Interviewer: The target is the pyocin immunity protein from Burkholderiales.

Target sequence: MDTDQLVSFLGHSSVHGALDAFLSAHGITRRPRLSDSYPYKVATPVPGLALAFEDSAQVQALHMARKSDGEFVLHELYFDCDPKKHSGAFFQGLLPLGMGAARSMAQIEAALGTPRVRRDTTNPRFPGLFASYLAKEGIVVQLKFTDAEGSALKFVRVGLLDSRHVAQGLA

Starting nanobody: QVQLQESGGGLVQAGGSLRLSCAVSGISVSELVFYWYRQAPGKQRELVAIILNDGSTIYADSAKGRFTISRDNTKNTVYLQMDNLKPEDTAVYYCNALFEFDRYWGQGTQVTVSS

Here is the predicted structure of the unmutated complex.
Amino acid sequence: MDTDQLVSFLGHSSVHGALDAFLSAHGITRRPRLSDSYPYKVATPVPGLALAFEDSAQVQALHMARKSDGEFVLHELYFDCDPKKHSGAFFQGLLPLGMGAARSMAQIEAALGTPRVRRDTTNPRFPGLFASYLAKEGIVVQLKFTDAEGSALKFVRVGLLDSRHVAQGLA
Amino acid sequence: QVQLQESGGGLVQAGGSLRLSCAVSGISVSELVFYWYRQAPGKQRELVAIILNDGSTIYADSAKGRFTISRDNTKNTVYLQMDNLKPEDTAVYYCNALFEFDRYWGQGTQVTVSS
């Protein structure tokens, strides 16, 4: 599955023809519905890769930049990269936006540069390093590492810039 | 196990005030992003307010200037102060917490505003 092509679909609705065709071609037949339990997540056949849709009311309330009409907008890609998860149940593919096979903060910095937000934590219940990037116009990358040194990636979120990111100083 | 429990709902006259609480167990409120949603009968769920883990807040247009979301780390509780209530604010109010990619819901508390 081409993860940079997925990034290009951020902002499109679940009924947008090219996105619908792409999902179908990759064996993803589920689409979000208002009758589903919130949040509107769609699992993919790729381990550790999930798609998040948001309803139009929330898209408007958070000022997400939509690209097409429809009730549900693809707003975020979630990559669970934590190797401590079930055997093989984590994302091992190429990350989008030039991150590729990067899995440490040093490798991410080599690919994306200095993060706009960096927050080290020593909280033993939630250890890690958190970093955020404005990777290109309207696209945010948020990463968490399993330790404060950034030696192993826990997750990556790639999504639309919204009011929450603006409130935290990302844009 | 993360659990959320709303309280503080009830019947109030228009122009009045209520304070909703969302008590959290199983995790510190400082690690979470919190949302208040509301849902009136026959209507879609509506965002009311967000408090981010750094303390920043976001309000829906319907809530701006009248509602205040806040957090008390000592009591591990999130609040929604609702002032100048209107009949249109009648709904079940839900707190929702986001930790990383997971969401947790409370059971809801009824708010009824009489004219």

Every structure and every verdict on binding here comes from computation, not measurement.

What does I27D+S28D+Y35F+E100V do to the nanobody?

Designer: It is predicted to impair binding severely, and no reliable complex emerges. In the starting design, our baseline, binder E100 in CDR3 forms salt bridges with target K144 and K154, while Y35 in CDR1 hydrogen-bonds to target R164. Valine lacks the charge and phenylalanine the hydroxyl. The aspartates also bring charge beside target F126 and R125, so no single mutation can be blamed.

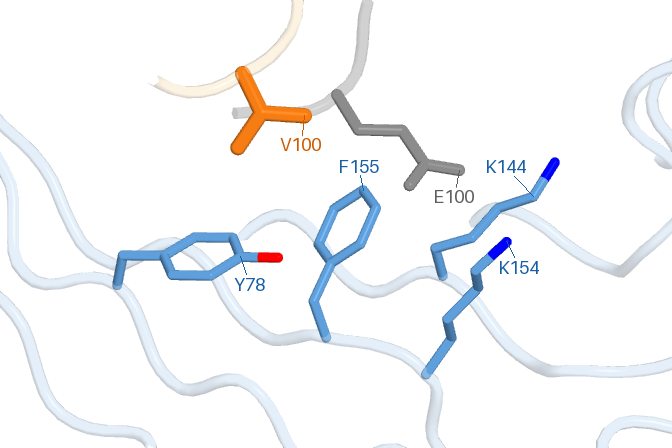
E100V near target Y78, K144, K154 and F155, with the old side chain gray, the new one orange and target residues blue. In every panel, a dashed line is a polar contact in that particular model; some don't hold up in repeat predictions, and the text doesn't count them.

Interviewer: What about E100L alone?

Designer: Predicted binding is greatly reduced, again without a dependable pose. Leucine is close to glutamate in size but cannot pair with the target's lysines, which suggests that the negative charge matters here.

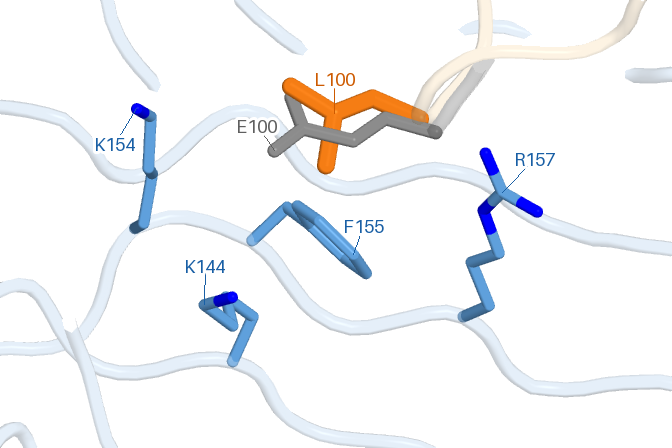
E100L beside target K144, K154, F155 and R157.

Interviewer: How does Y35F+I50L+L52F+S56Y fare?

Designer: The modelled interaction gets much weaker, and the binder cannot be placed with confidence. The original residues all meet the target helix carrying R164, A167 and Q168. Losing the hydroxyl of binder Y35 or crowding that helix with larger CDR2 side chains could be responsible.

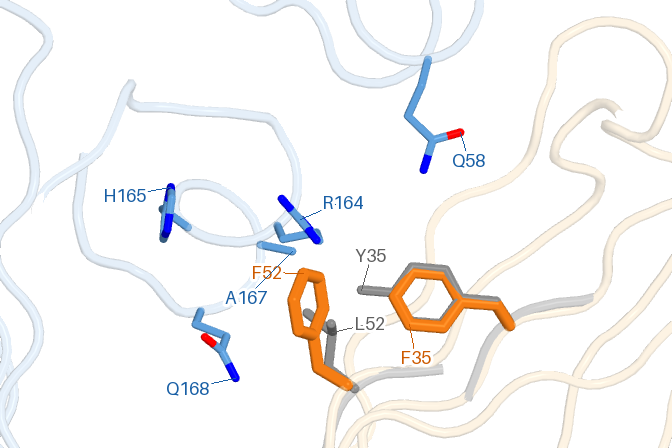
L52F and Y35F, laid onto the baseline pose, near target R164, A167 and Q168.

Interviewer: And D54N?

Designer: It is predicted to improve binding greatly, and becomes the baseline. In CDR2, aspartate only grazes target Q168, and asparagine grazes both A167 and Q168. Elsewhere, the backbone of binder G26 gains a hydrogen bond to target R125, while binder I58 loses its packing against target A167. These small changes hardly explain the gain, though a neutral amide may be easier to hold against the helix than a charge.

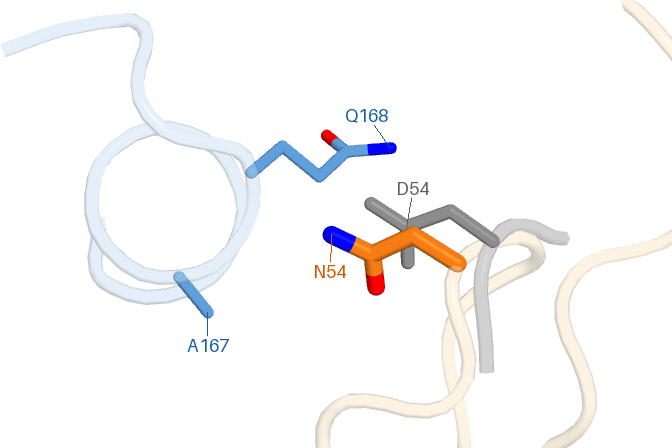
D54N beside target A167 and Q168.

Interviewer: What happens with E31L+S56N+F101L+R103H?

Designer: Predicted binding is improved, and all four join the baseline. Binder L31 lies against target F126, a hydrophobic pairing, where glutamate only skimmed target N123. Binder N56 keeps serine's hydrogen bond to the target A167 backbone and adds packing, and binder N54 now bonds there too. Binder L101 retains phenylalanine's contact with target Y78, reaches D80, F155 and R157, and hydrogen-bonds to K41 through its backbone. Binder H103 keeps target P39 but gives up Y38, and removes a positive charge near target R164. Any of these may contribute.

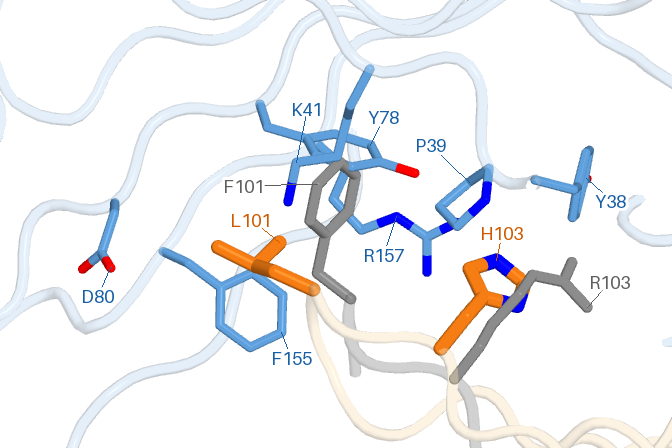
F101L and R103H among target Y38, P39, K41, Y78, D80, F155 and R157.

Interviewer: What comes of L31E+N53D+N56A+L101G?

Designer: The modelled interaction becomes far weaker. Binder E31 trades target F126 for T122 and N123, A56 loses the bond to target A167, and G101 has no side chain to offer target Y78 and F155. Binder D53 gains a salt bridge with target R119, apparently too little to compensate.

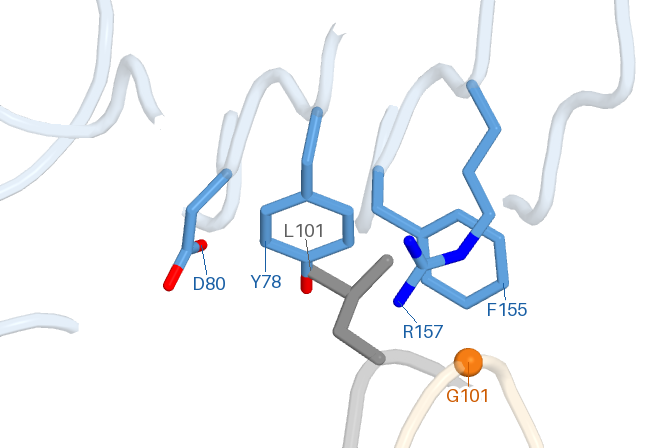
L101G near target Y78, D80, F155 and R157.

Interviewer: And V33I+L52Y+E100D+D102Y?

Designer: This mutant is predicted to impair binding heavily. With no trustworthy pose, the causes are conjecture: tyrosine may be too large where binder L52 meets the target helix, and aspartate shortens the reach of binder position 100 toward the target's lysines.

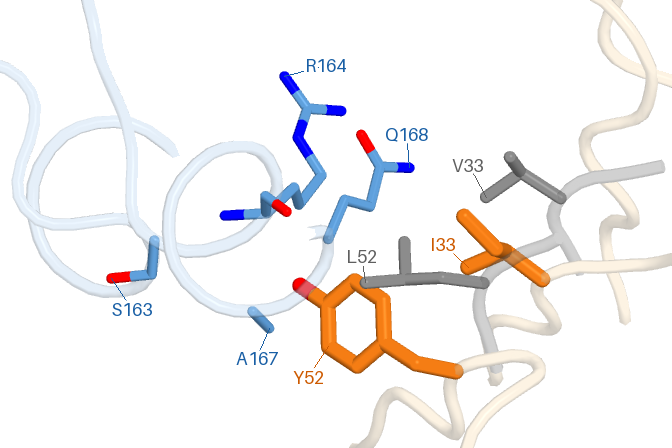
L52Y and V33I near target S163, R164, A167 and Q168.

Interviewer: How about N54K+L98K+E100D+L101N?

Designer: Predicted binding is reduced. Binder K54 loses the bond to target A167 and sits near target R119, while K98 approaches target R157 and R164, so charge repulsion is plausible. Binder D100 keeps the salt bridges, and N101 exchanges some of leucine's packing for hydrogen bonds to target Y78 and R157.

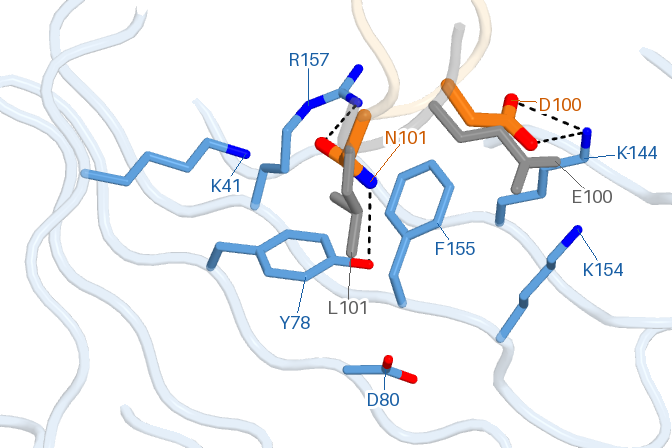
L101N and E100D among target Y78, K144, K154, F155 and R157.

Interviewer: What does G26V+L31I+Y35T+L101F give?

Designer: A much weaker modelled interaction. Binder T35 loses tyrosine's hydrogen bond and packing with target R164, probably because it is too short. That is a likely cause, though not an isolated one: binder F101 also loses target D80 and R157. Binder I31 still meets target F126, and V26 has no lasting contact.

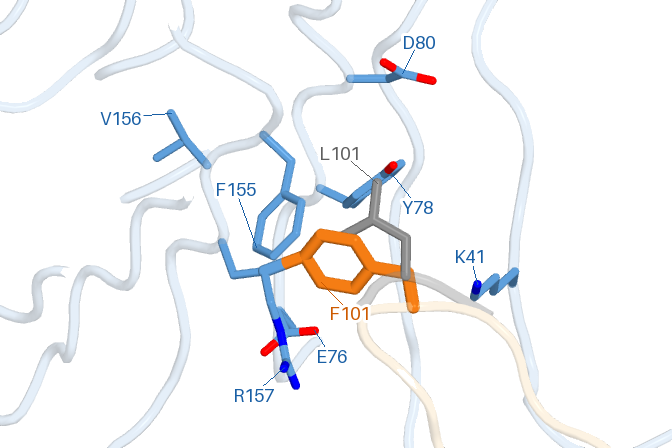
L101F near target K41, Y78, D80, F155 and R157.

Interviewer: And D102P by itself?

Designer: It is predicted to impair binding. Binder D102 only brushes target K41, and proline makes no stable contact. However, neighbouring L101 loses its backbone hydrogen bond to target K41 and its contact with D80. Proline restricts the backbone and may reshape CDR3, a cost that a regained backbone bond from binder E100 to target R157 does not seem to offset.

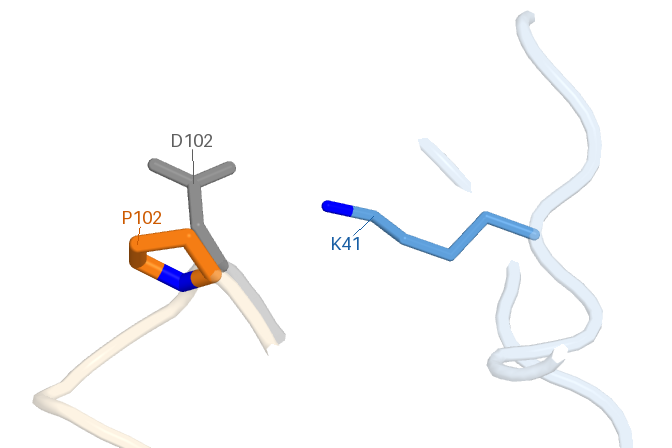
D102P beside target K41.

Interviewer: What about Y35W+N56H+F99Q+D102E?

Designer: Predicted binding falls sharply, leaving the pose uncertain. Bulkier rings replace binder Y35 and N56, which bond to target R164 and A167, and glutamine removes the aromatic ring that binder F99 rests against target F126. Their separate costs are unknown.

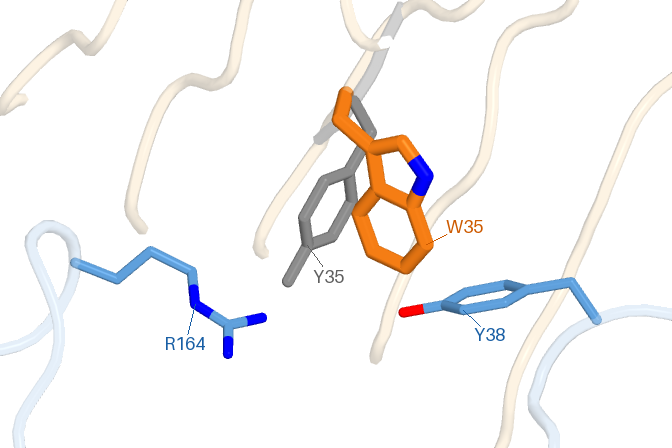
Y35W, laid onto the baseline pose, near target Y38 and R164.

Interviewer: How does L31I+F34V+N53D+L98E do?

Designer: The modelled interaction gets stronger, and this mutant becomes the baseline. Where binder L98 scarcely reached target R157, E98 forms a salt bridge, and the backbone of binder E100 bonds to the same arginine. Binder I31 and D53 preserve the contacts with target F126 and Q168, and position 34 has no persistent contact before or after. The new charge pair is an appealing explanation, but it is not tested alone.

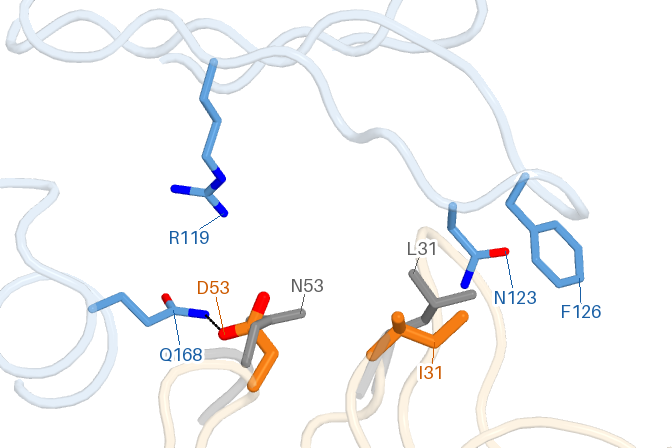
L31I and N53D near target R119, N123, F126 and Q168.

Interviewer: And G26Y+Y35W+I50K+H103E?

Designer: Predicted binding is greatly reduced, and the binder adopts a different pose. Binder E103 pairs with target R157 in place of histidine's contact with P39, but Y26, W35 and K50 make no sustained contact. Binder Y35 and I50 both lay against target R164, where extra bulk or a positive charge may fit poorly.

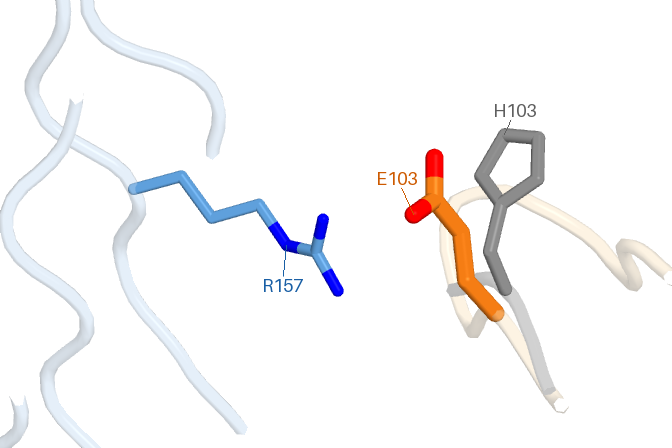
H103E beside target R157, with the old binder laid onto the new pose.

Interviewer: What happens with G26L+D53S+I58P+E100L?

Designer: It is predicted to impair binding severely. The pose shifts, and binder L100 meets target F130 instead of the lysines. Binder S53 loses the bond to target Q168, and P58 leaves that helix for target A61. New contacts, such as binder L26 against target R125, apparently cannot compensate, which fits the earlier result for E100L alone.

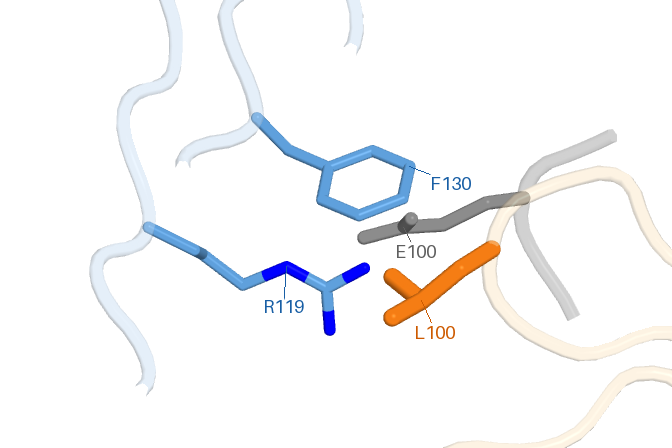
E100L near target R119 and F130, with the old binder laid onto the new pose.

Interviewer: What does V33I do?

Designer: Predicted binding is essentially unchanged, so the baseline keeps valine. Either side chain only skims target Q168, and the extra carbon finds nothing new.

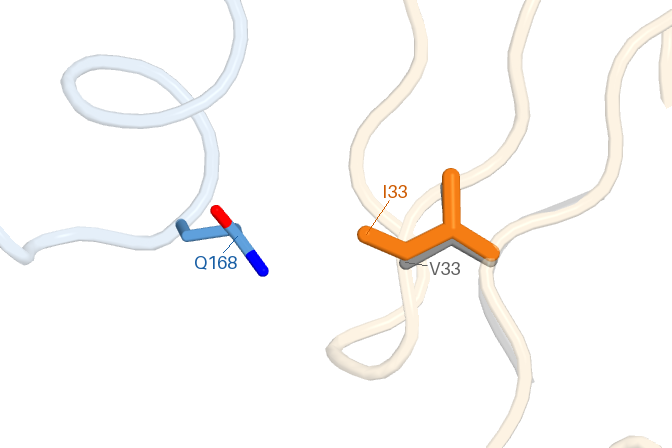
V33I beside target Q168.

Interviewer: And L52W?

Designer: The modelled interaction gets far weaker. Tryptophan still lies against target R164, A167 and Q168, but binder Y35 loses its packing with R164 and binder D53 its bond to Q168. The large ring probably disturbs its neighbours, outweighing new polar contacts with target E71 and K85 elsewhere.

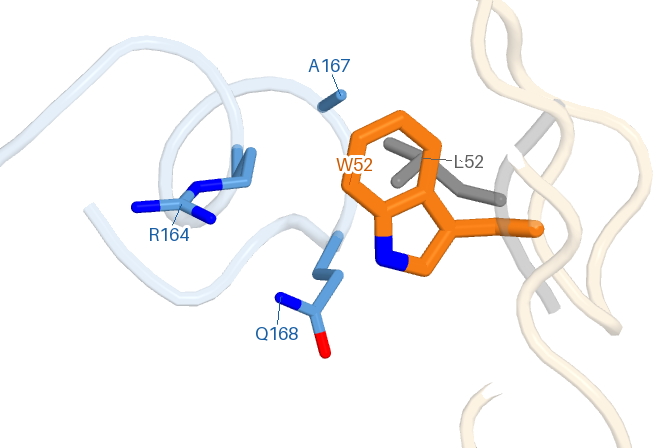
L52W against target R164, A167 and Q168.

Interviewer: How about L52M?

Designer: It leaves predicted binding about the same, and leucine stays. Methionine touches the same target residues, and its flexible, unbranched chain presumably fits the space that leucine occupies.

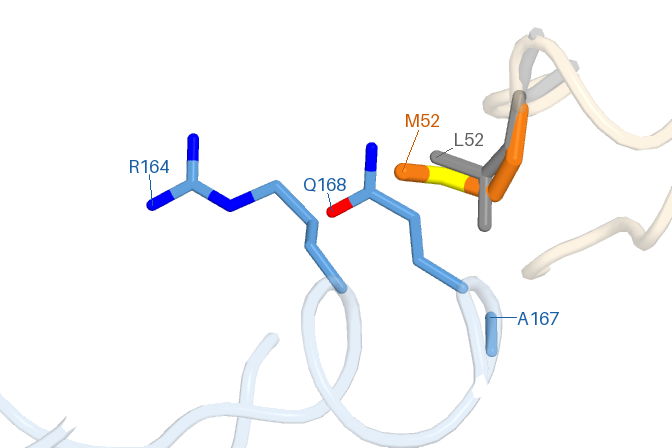
L52M against target R164, A167 and Q168.

Interviewer: And L101I?

Designer: The modelled interaction holds roughly steady, and the baseline keeps leucine. Isoleucine only brushes target K41 and Y78, losing leucine's backbone bond and broad packing. The contacts do not explain this tolerance, which cautions against treating those of binder L101 as essential.

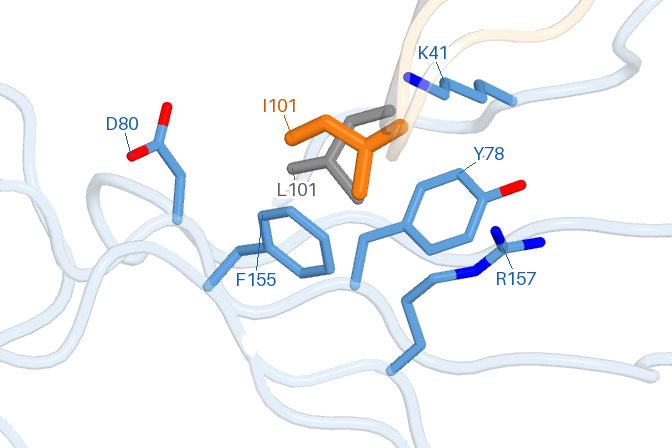
L101I near target K41, Y78, D80, F155 and R157.

Interviewer: Which design comes out best overall?

Designer: The one carrying E31I+F34V+N53D+D54N+S56N+L98E+F101L+R103H, whose predicted binding is greatly improved over the start, with a confidently modelled interface.

Final sequence: QVQLQESGGGLVQAGGSLRLSCAVSGISVSILVVYWYRQAPGKQRELVAIILDNGNTIYADSAKGRFTISRDNTKNTVYLQMDNLKPEDTAVYYCNAEFELDHYWGQGTQVTVSS

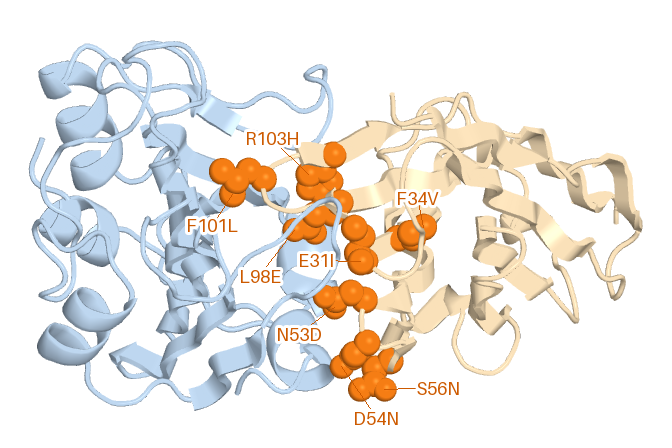
The whole final complex, with the target pale blue, the binder pale orange and side chains that differ from the start as orange spheres.

Interviewer: What does this target want from a binder?

Designer: The predictions favor acidic CDR3 residues facing its basic strands: binder E100 for target K144 and K154 and, less certainly, E98 for target R157. Along the target helix from S163 to Q168, they favor binder Y35, aliphatic I50 and I58, leucine or methionine at 52, and hydrogen-bonding residues at 53 and 56. Asparagine over aspartate at 54 is the clearest single gain.

Hydrophobic binder residues at 27, 31 and 99 surround target F126, and either leucine or isoleucine serves at 101. The binder's framework residues Y37, Q44, R45 and W105 add contacts, though no mutant tests them.

The predictions disfavor leucine at binder position 100, tryptophan at 52 and proline at 102. On the evidence of combined mutations only, they also argue against replacing binder Y35 or placing lysines near the target's arginines.